Antibody variants against bacterial methylmalonyl-CoA epimerase

Target, methylmalonyl-CoA epimerase: MIKIEHIGIAVKNLENSNQLFAKLFNQSPYKLEMVASEGVSTSFFQIGDNKIELLEATNEESPIYKFIEKKGEGIHHIAFDVKDIQQEMERLKNEGFILLNEIPKKGADNKLVCFLHPKTTNGVLIELCQEILEA

Starting Fv, numbered sequentially along each chain: VH: EVQLVQSGAEVKKPGSSVKVSCKASGGTFSDYAISWVRQAPGQGLEWMGVIWPRDGETNYAQKFQGRVTITADESTSTAYMELSSLRSEDTAVYYCARSGSYLYYLDSWGQGTLVTVSS VL: NFMLTQPHSVSESPGKTVTISCTRSSGDILSMPIQWYQQRPGSAPTTVIYENSKRPSGVPDRFSGSIDSSSNSASLTISGLKTEDEADYYCQSVDASTKSIVFGGGTKLTVL

Here is the predicted structure of the unmutated complex.
């Protein structure tokens, strides 16, 4: 793992939370992205070398909707940048971590992603992410 | 380098429909949102709607809801905008534009397609 | 759900500095980033400022963007004004609640 890439925060209303976190950081989010396959809209703040992502559910099937229903708003996951996601997935599987997806999938922000089951990480949802290099 | 090339100018009668194409080259088509923006003669820019080609999801400005349909064909890297029930006030230049990330800023614009609605 | 209001026109002499304002009617100007586009007659718009204050490659540094939270507004400033800067300028933001793009009404810049 190279660095913490971002922290994802589940929120009920993206417009309200954009205003709140923009005041906290004294800066605007730099983009909004919709990931329809995950049922989320995401705002991105660049904080030094790391990002804060605010995630709003777009429907009741969203993992974010379910998270908020169970736990309320708050930190949803921590993501780590990796050099070779397939190699890291294999290494972590051999170390006894449970992967939530068998192969990397495309997530937000032009990344390949894989999640680790929180029961093997002290209740914290961990994401591995790798930048997709454009040809 | 991303390039957006639109179909040619059209002359249409009131009550008909027009379908404008927007072919993208460069980058990965499914990684970008495609918006349609129109500009009537002497007027400002007016956002019509957006499509996310990966999922086919669309969102339309309220003014155009029910008259506009935006589609994408990932295999040809082409987006389409169809506007139905045309009226003379729909005479405008229609632009496609894309964002390197979703609803962020429009980093590439097509050349525009003039649609003239007259009897 | 909000509007971005720009002056209809501004004018200034070559070599001088002009500022074009963009005021958000409701909600905080900082809640989404502001972009600025230049449009010359007969041409598609091009980006001169993105993310409030950043310049795309090839845009000269005499173009600058800023935010004034107290007036809930963004500004495009063009220093060392040149005749080729004569164009229409649009600010743009995103309404995160409706997932839609919002343009300002546009400002015609005349370089006398």
């Amino acid at each position: 793992m190279i660095k913490i890439e971002h922290i994802g925060i589940a929120v009920k209303n993206l417009e309200n939370s954009n205003q709140l976190f923009a005041k906290l950081f004294n800066q605007s989010p730099y983009k909004l992205e919709m990931v329809a396959s995950e049922g989320v809209s995401t705002s991105f703040f660049q904080i030094g070398d790391n990002k804060i992502e605010l995630l709003e559910a777009t429907n009741e099937e969203s993992p974010i909707y379910k998270f908020i229903e169970k736990k309320g708003e708050g930190i949803h996951h921590i993501a780590f940048d990796v050099k070779d996601i397939q190699q890291e997935m294999e290494r972590l599987k051999n170390e006894g971590f449970i992967l939530l997806n068998e192969i990397p999938k495309k997530g937000a922000d032009n990344k390949l992603v894989c999640f680790l089951h929180p029961k093997t990480t002290n209740g914290v949802l961990i994401e591995l992410c790798q930048e997709i290099l454009e040809a | 380098e991303v390039q957006l090339v639109q179909s040619g100018a059209e002359v249409k009668k009131p009550g008909s429909s027009v379908k404008v194409s927007c072919k993208a080259s460069g980058g990965t088509f499914s990684d970008y949102a495609i918006s349609w923006v129109r500009q009537a003669p002497g007027q400002g820019l007016e956002w019509m709607g957006v499509i996310w080609p990966r999922d086919g999801e669309t969102n339309y400005a309220q003014k155009f809801q029910g008259r506009v349909t935006i589609t994408a064909d990932e295999s040809t890297s082409t987006a389409y905008m169809e506007l139905s029930s045309l009226r003379s006030e729909d005479t405008a230049v229609y632009y496609c534009a894309r964002s390197g990330s979703y609803l962020y800023y429009l980093d590439s614009w097509g050349q525009g397609t003039l649609v003239t609605v007259s009897s | 759900n909000f509007m971005l209001t720009q002056p209809h026109s501004v004018s200034e002499s070559p070599g001088k500095t002009v500022t074009i304002s963009c005021t958000r009617s409701s909600g905080d100007i900082l809640s989404m980033p502001i972009q600025w586009y230049q449009q010359r007659p007969g041409s598609a718009p091009t980006t001169v400022i993105y993310e409030n204050s950043k310049r795309p490659s090839g845009v000269p540094d005499r173009f600058s963007g800023s935010i004034d939270s107290s007036s809930n507004s963004a500004s495009l400033t063009i220093s060392g004004l040149k005749t080729e800067d004569e164009a229409d300028y649009y600010c743009q933001s995103v309404d995160a609640s409706t997932k839609s793009i919002v343009f300002g009404g546009g400002t015609k810049l005349t370089v006398l």

All structures and outcomes here are computed predictions, not assay measurements.

1. The first variant combines VH R54Q, VH D55T and VL S31I. VH R54 lies against the like-charged target K106, VH D55 grazes target A36 and S37, and VL S31 hydrogen-bonds to target E15 and N18. The variant is predicted to perform worse than the start, which remains the working design. No reliable pose emerges. Losing the serine hydroxyl may matter, but the three effects can't be separated.

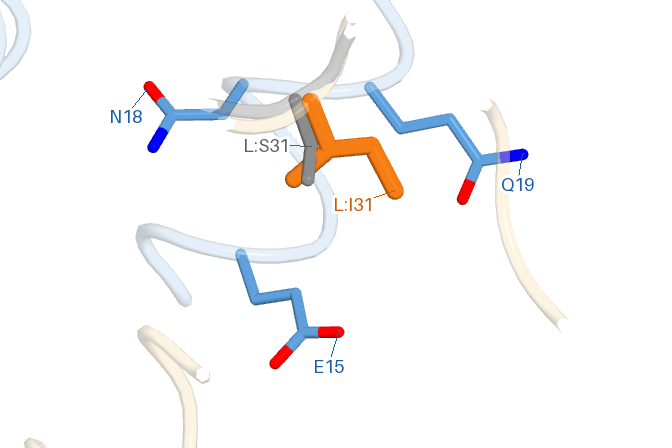
VL S31I, with the old side chain gray, the new one orange, and target E15, N18 and Q19 blue. Only one of the repeated predictions is pictured each time, with dashes for its possible hydrogen bonds; the discussion ignores those that don't recur across predictions.

2. VH D55N removes a negative charge that lightly touches target A36 and S37. The result is a looser predicted binder than the working design, with no dependable pose. Asparagine is about the size of aspartate, so the carboxylate itself probably matters, though such faint contacts don't show why.

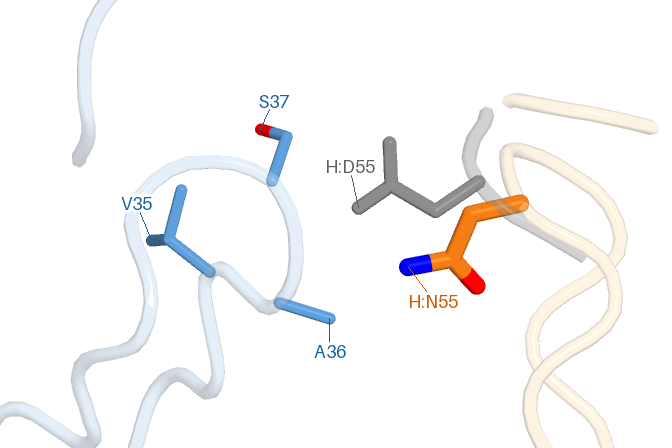
VH D55N beside target V35, A36 and S37.

3. VH E57T comes with VH G100S. The glutamate rests on target A36, while the glycine has no consistent partner. The pair is modelled as affinity-enhancing, and both changes enter the working design. Threonine keeps the A36 contact, serine finds no steady one, and VL M32 eases off target L32. Shedding a charge beside alanine or stiffening CDR-H3 could help, but neither is tested alone.

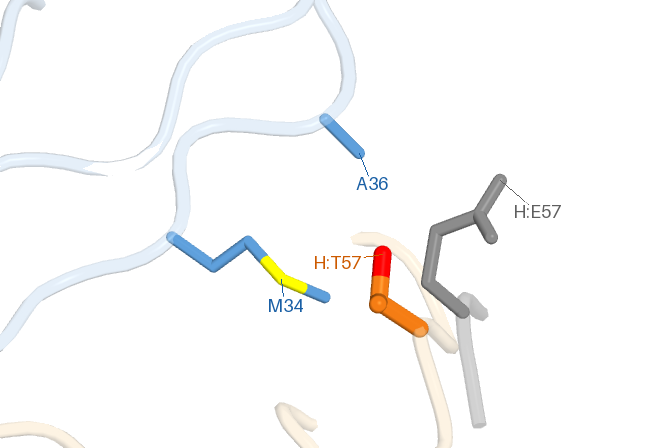
VH E57T with target M34 and A36.

4. VL S31Y puts an aromatic ring where serine hydrogen-bonds to target E15 and sits against target N18 and Q19. The prediction is that it leaves the antibody binding far less tightly, so serine stays. The complex has no trustworthy pose. Most likely, tyrosine is too bulky for a position so close to the target helix.

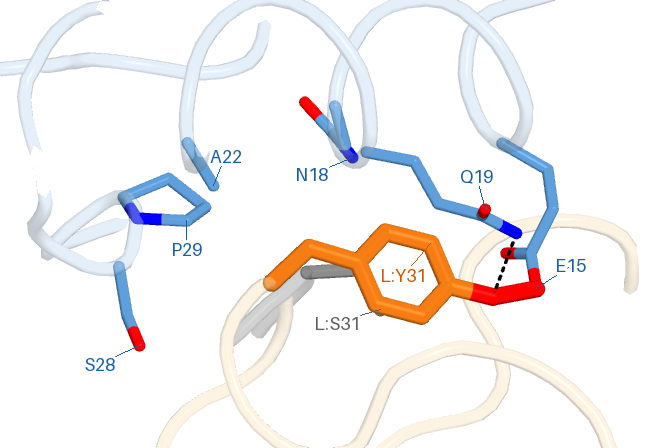
VL S31Y among target E15, N18, Q19 and A22.

5. This variant carries VH Y102F, VL L30N and VL M32A. The tyrosine lies along target L32, E33 and M34, the leucine's backbone hydrogen-bonds to target S28, and the methionine brushes target P29, L32 and nearby residues. The computed verdict is strongly unfavorable, and the set is dropped. New contacts can't be assigned. Losing a hydroxyl or thinning the nonpolar surface of CDR-L1 could be responsible.

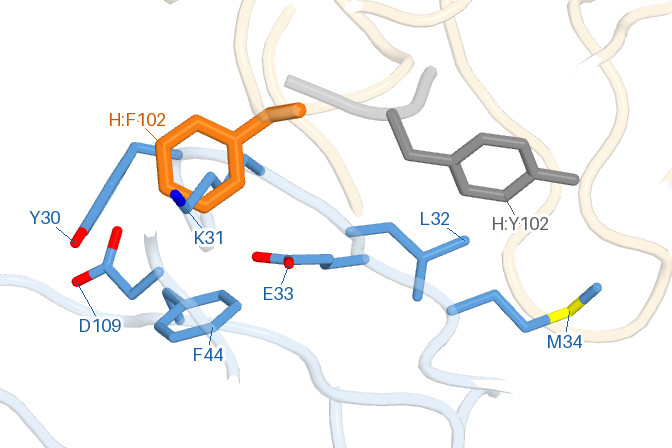
VH Y102F, overlaid on the working design's pose, near target L32, E33 and M34.

6. VL P33Y and VL A96T enlarge two small residues. The proline sits against target S28, P29 and Y30, and the alanine touches target E15 and hydrogen-bonds to it through the backbone. The variant performs far worse in the prediction and is set aside. Its placement is uncertain, but crowding at either site is plausible, as is losing proline's constraint on the loop.

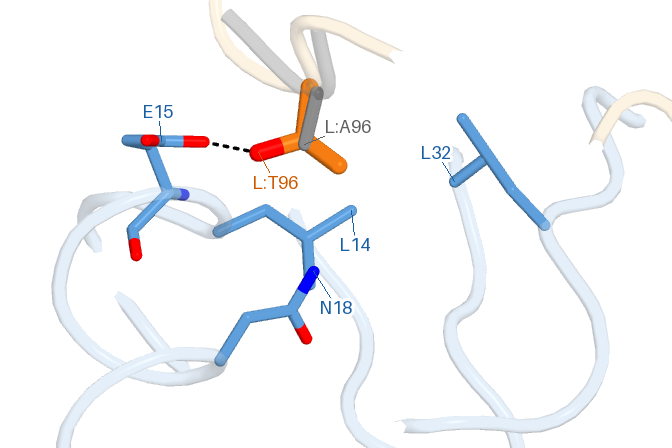
VL A96T with target L14, E15, N18 and L32.

7. VH Y104F removes the hydroxyl from a ring resting on target Y30 and K31. The resulting antibody is expected to bind about as tightly as the working design, which keeps tyrosine. Phenylalanine also reaches target P29 and L32, VL L30 meets target N26, and VL S31 loses its backbone bond to target N18. The hydroxyl appears dispensable.

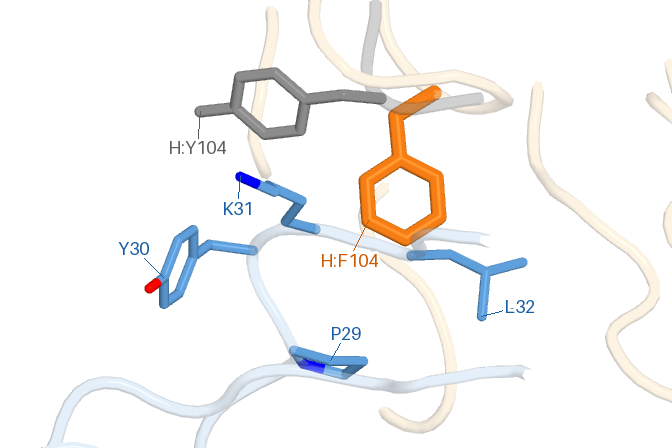
VH Y104F against target P29, Y30, K31 and L32.

8. VH T57I replaces the threonine touching target A36 with a larger, nonpolar residue. In the modelled complex this is roughly affinity-neutral, and threonine stays. Isoleucine makes the same contact, suggesting that either uncharged, beta-branched side chain serves here.

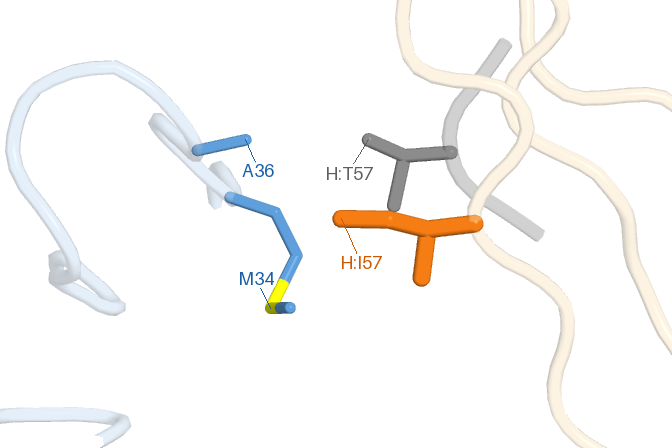
VH T57I beside target M34 and A36.

9. VH Y104H, VL L30I and VL S31R arrive together. The tyrosine contacts target Y30 and K31, the leucine's backbone bonds to target S28, and the serine meets target E15, N18 and Q19. Binding is predicted to be much less tight, and nothing carries forward. There is no convincing pose to inspect. Arginine might seem to suit E15, but its bulk probably fits poorly, and the other changes may contribute.

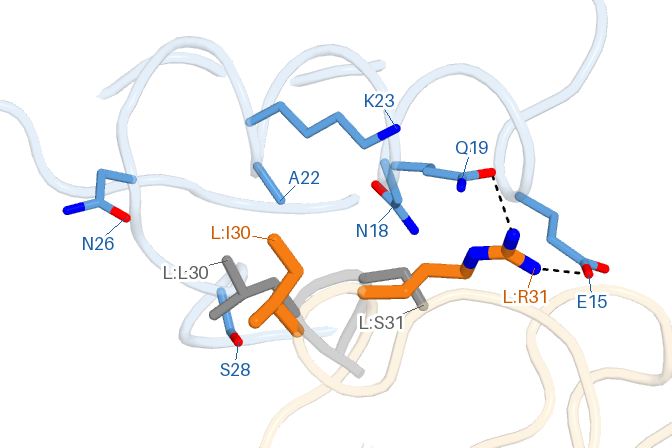
VL S31R and L30I near target E15, N18, Q19, A22 and S28.

10. VL D28L swaps an aspartate lying on target Q19 for a hydrophobic side chain. The predicted verdict is favorable, and leucine joins the working design. It touches both Q19 and target K23 and adds a backbone hydrogen bond to Q19, although VL S31 loses its own to target N18. Glutamine and lysine have nonpolar stems beneath their polar tips, which leucine probably covers better than aspartate does.

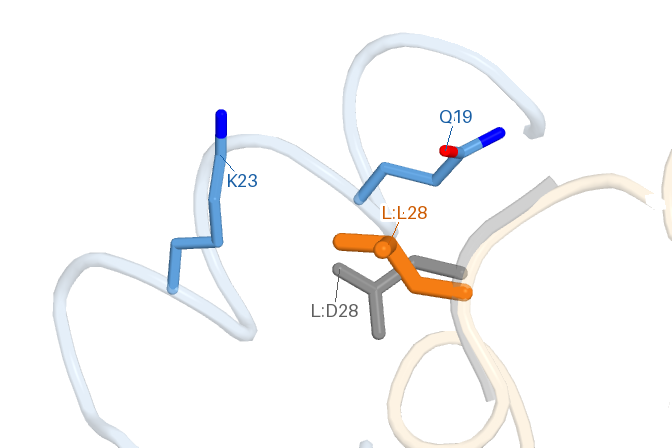
VL D28L with target Q19 and K23.

11. Next are VH D55M, VH Y102D and VL S31N. At this point the aspartate skims target A36 and S37, the tyrosine has no persistent contact, and the serine rests on target N18 and Q19. Predicted performance is far worse, so the working design stands. No clear binding geometry results. Changes at VH 55 and VL 31 are each unfavorable alone in earlier variants, making both suspects, without clearing the new charge in CDR-H3.

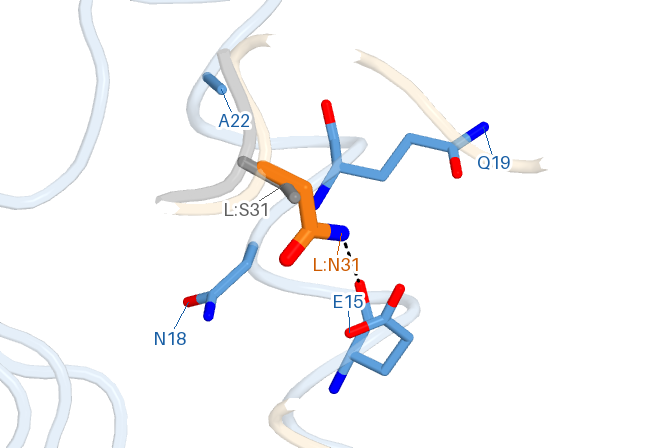
VL S31N beside target E15, N18, Q19 and A22.

12. VH Y104V trades a ring, now touching only target K31, for a small branched side chain. This gives a tighter predicted binder, which becomes the working design. Valine contacts target Y30 and K31, and VH S101 also reaches K31, while VH D31 loses its salt bridge to target K106. Since removing only the hydroxyl is neutral, the smaller size probably lets CDR-H3 settle closer to the strand.

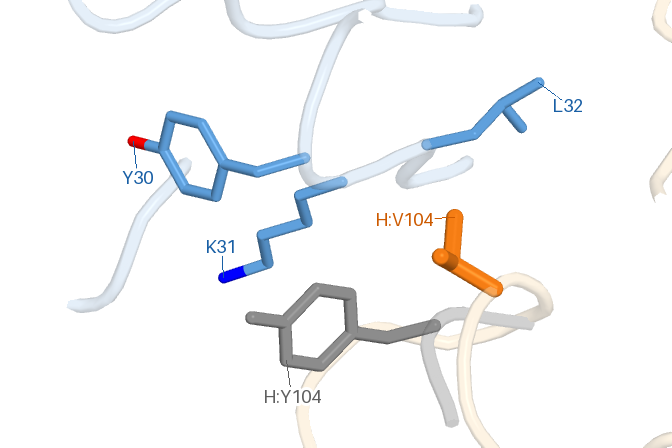
VH Y104V with target Y30, K31 and L32.

13. This variant combines VH D55S, VL P33S and VL V94Y. The proline lies against target S28 and P29, while the aspartate and valine just reach target A36 and L32, respectively. The combination is computed to be sharply affinity-reducing and is discarded. Without a reliable pose, the lost carboxylate, a more flexible CDR-L1 and crowding by tyrosine all remain possible causes.

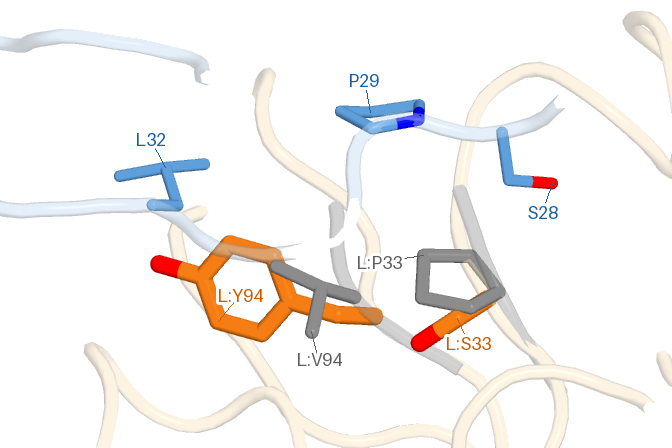
VL P33S and V94Y near target S28, P29 and L32.

14. VL K99L replaces a lysine that lies across target L32 and M34 and forms a salt bridge with target E56. It is expected to leave the antibody binding less tightly, so lysine stays. Leucine preserves both nonpolar contacts but cannot pair with E56, which points to the salt bridge as the useful feature.

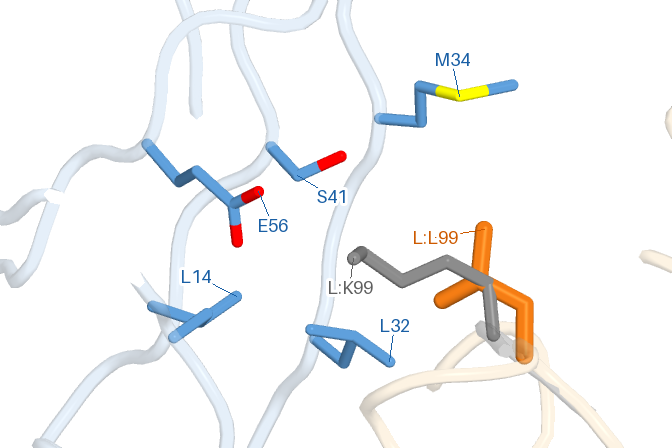
VL K99L among target L32, M34 and E56.

15. VH W52Y comes with VL L28I and VL L30A. The tryptophan currently has no stable contact. VL L28 touches target Q19 and K23, and VL L30 touches target A22, N26 and Q27, with a backbone bond to target S28. The modelled verdict is favorable, and all three enter the working design. Tyrosine meets target M34, isoleucine keeps the packing but loses the backbone bond to Q19, and alanine retains only the S28 bond. VH R54 moves away from target K106 to touch target V35 and hydrogen-bond to the backbone of target G107, while VH D55 bonds to the backbone of target A36. Better seating of CDR-H2 may explain the gain, though no single change can be credited.

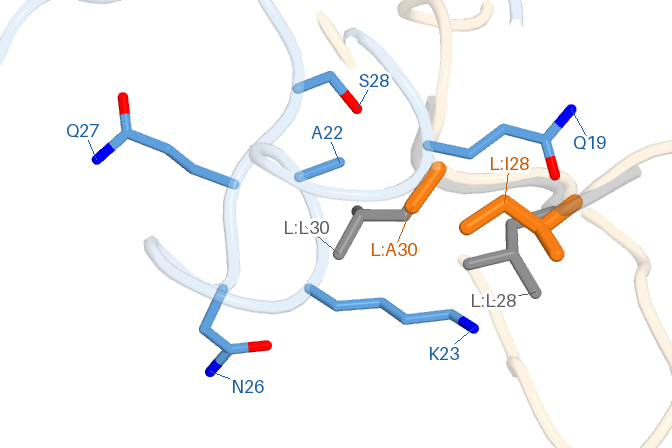
VL L30A and L28I with target Q19, A22, K23, N26, Q27 and S28.

16. VH V104Y restores the ring where valine contacts target Y30 and K31. The variant is predicted to perform far worse, and valine is kept. Tyrosine lands on target L32 instead, and VH R54 and D55 lose their new contacts with target V35, G107 and A36. The ring seems to shift the antibody enough to unseat CDR-H2, which could explain why this loss exceeds the gain in variant 12.

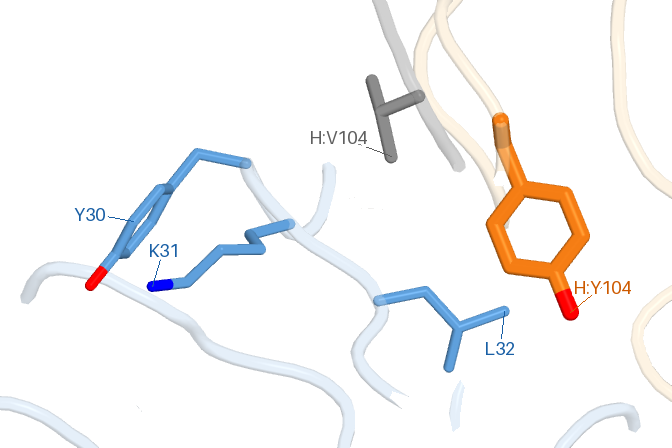
VH V104Y beside target Y30, K31 and L32.

17. VH T28S removes a methyl group from a threonine that touches and hydrogen-bonds to target E134. The result is about as tight a predicted binder as the working design, which keeps threonine. Serine maintains both interactions, so the methyl probably adds little.

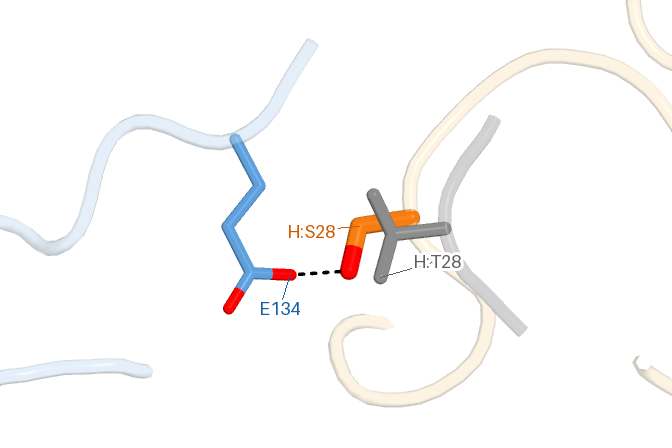
VH T28S with target E134.

The best design overall is variant 15, carrying VH W52Y, E57T, G100S and Y104V with VL D28I and L30A. It is predicted to bind far better than the start, and its modelled interface is a confident one.

Final sequence: VH: EVQLVQSGAEVKKPGSSVKVSCKASGGTFSDYAISWVRQAPGQGLEWMGVIYPRDGTTNYAQKFQGRVTITADESTSTAYMELSSLRSEDTAVYYCARSSSYLVYLDSWGQGTLVTVSS VL: NFMLTQPHSVSESPGKTVTISCTRSSGIIASMPIQWYQQRPGSAPTTVIYENSKRPSGVPDRFSGSIDSSSNSASLTISGLKTEDEADYYCQSVDASTKSIVFGGGTKLTVL

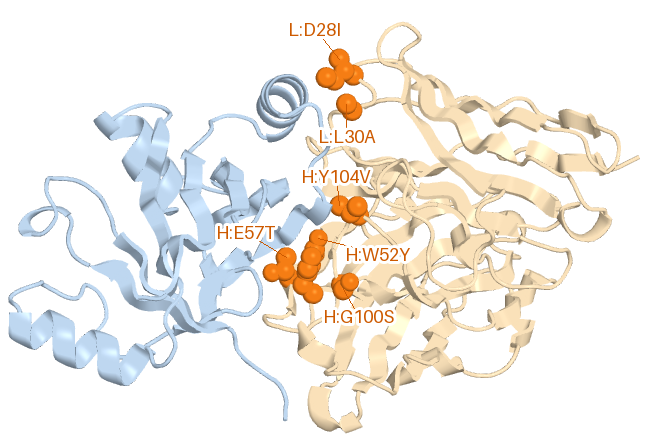
The final complex, with the target pale blue, the antibody pale orange and side chains that differ from the start as orange spheres.

For this target, the predictions favor a close fit by modest side chains. Along the target strand from Y30 to V35, that means a compact valine at VH 104, beside the backbone hydrogen bond between VH L103 and target L32. In CDR-H2, the favored arrangement has VH Y52 on target M34, VH R54 salt-bridged to target E33 and E38, VH D55 hydrogen-bonded to target A36 and S37, and threonine or isoleucine at VH 57.

On the VL side, the predictions favor an aliphatic residue at position 28 over target Q19 and K23, a small serine at 31 against the helix, and lysine at 99 to pair with target E56. VL 30 bonds through its backbone and can be as small as alanine. VL P33 looks worth keeping, though it is only ever changed in combination. The changes to avoid, by these predictions, are adding bulk at VL 31, returning tyrosine to VH 104, and removing the charge from VH D55 or VL K99.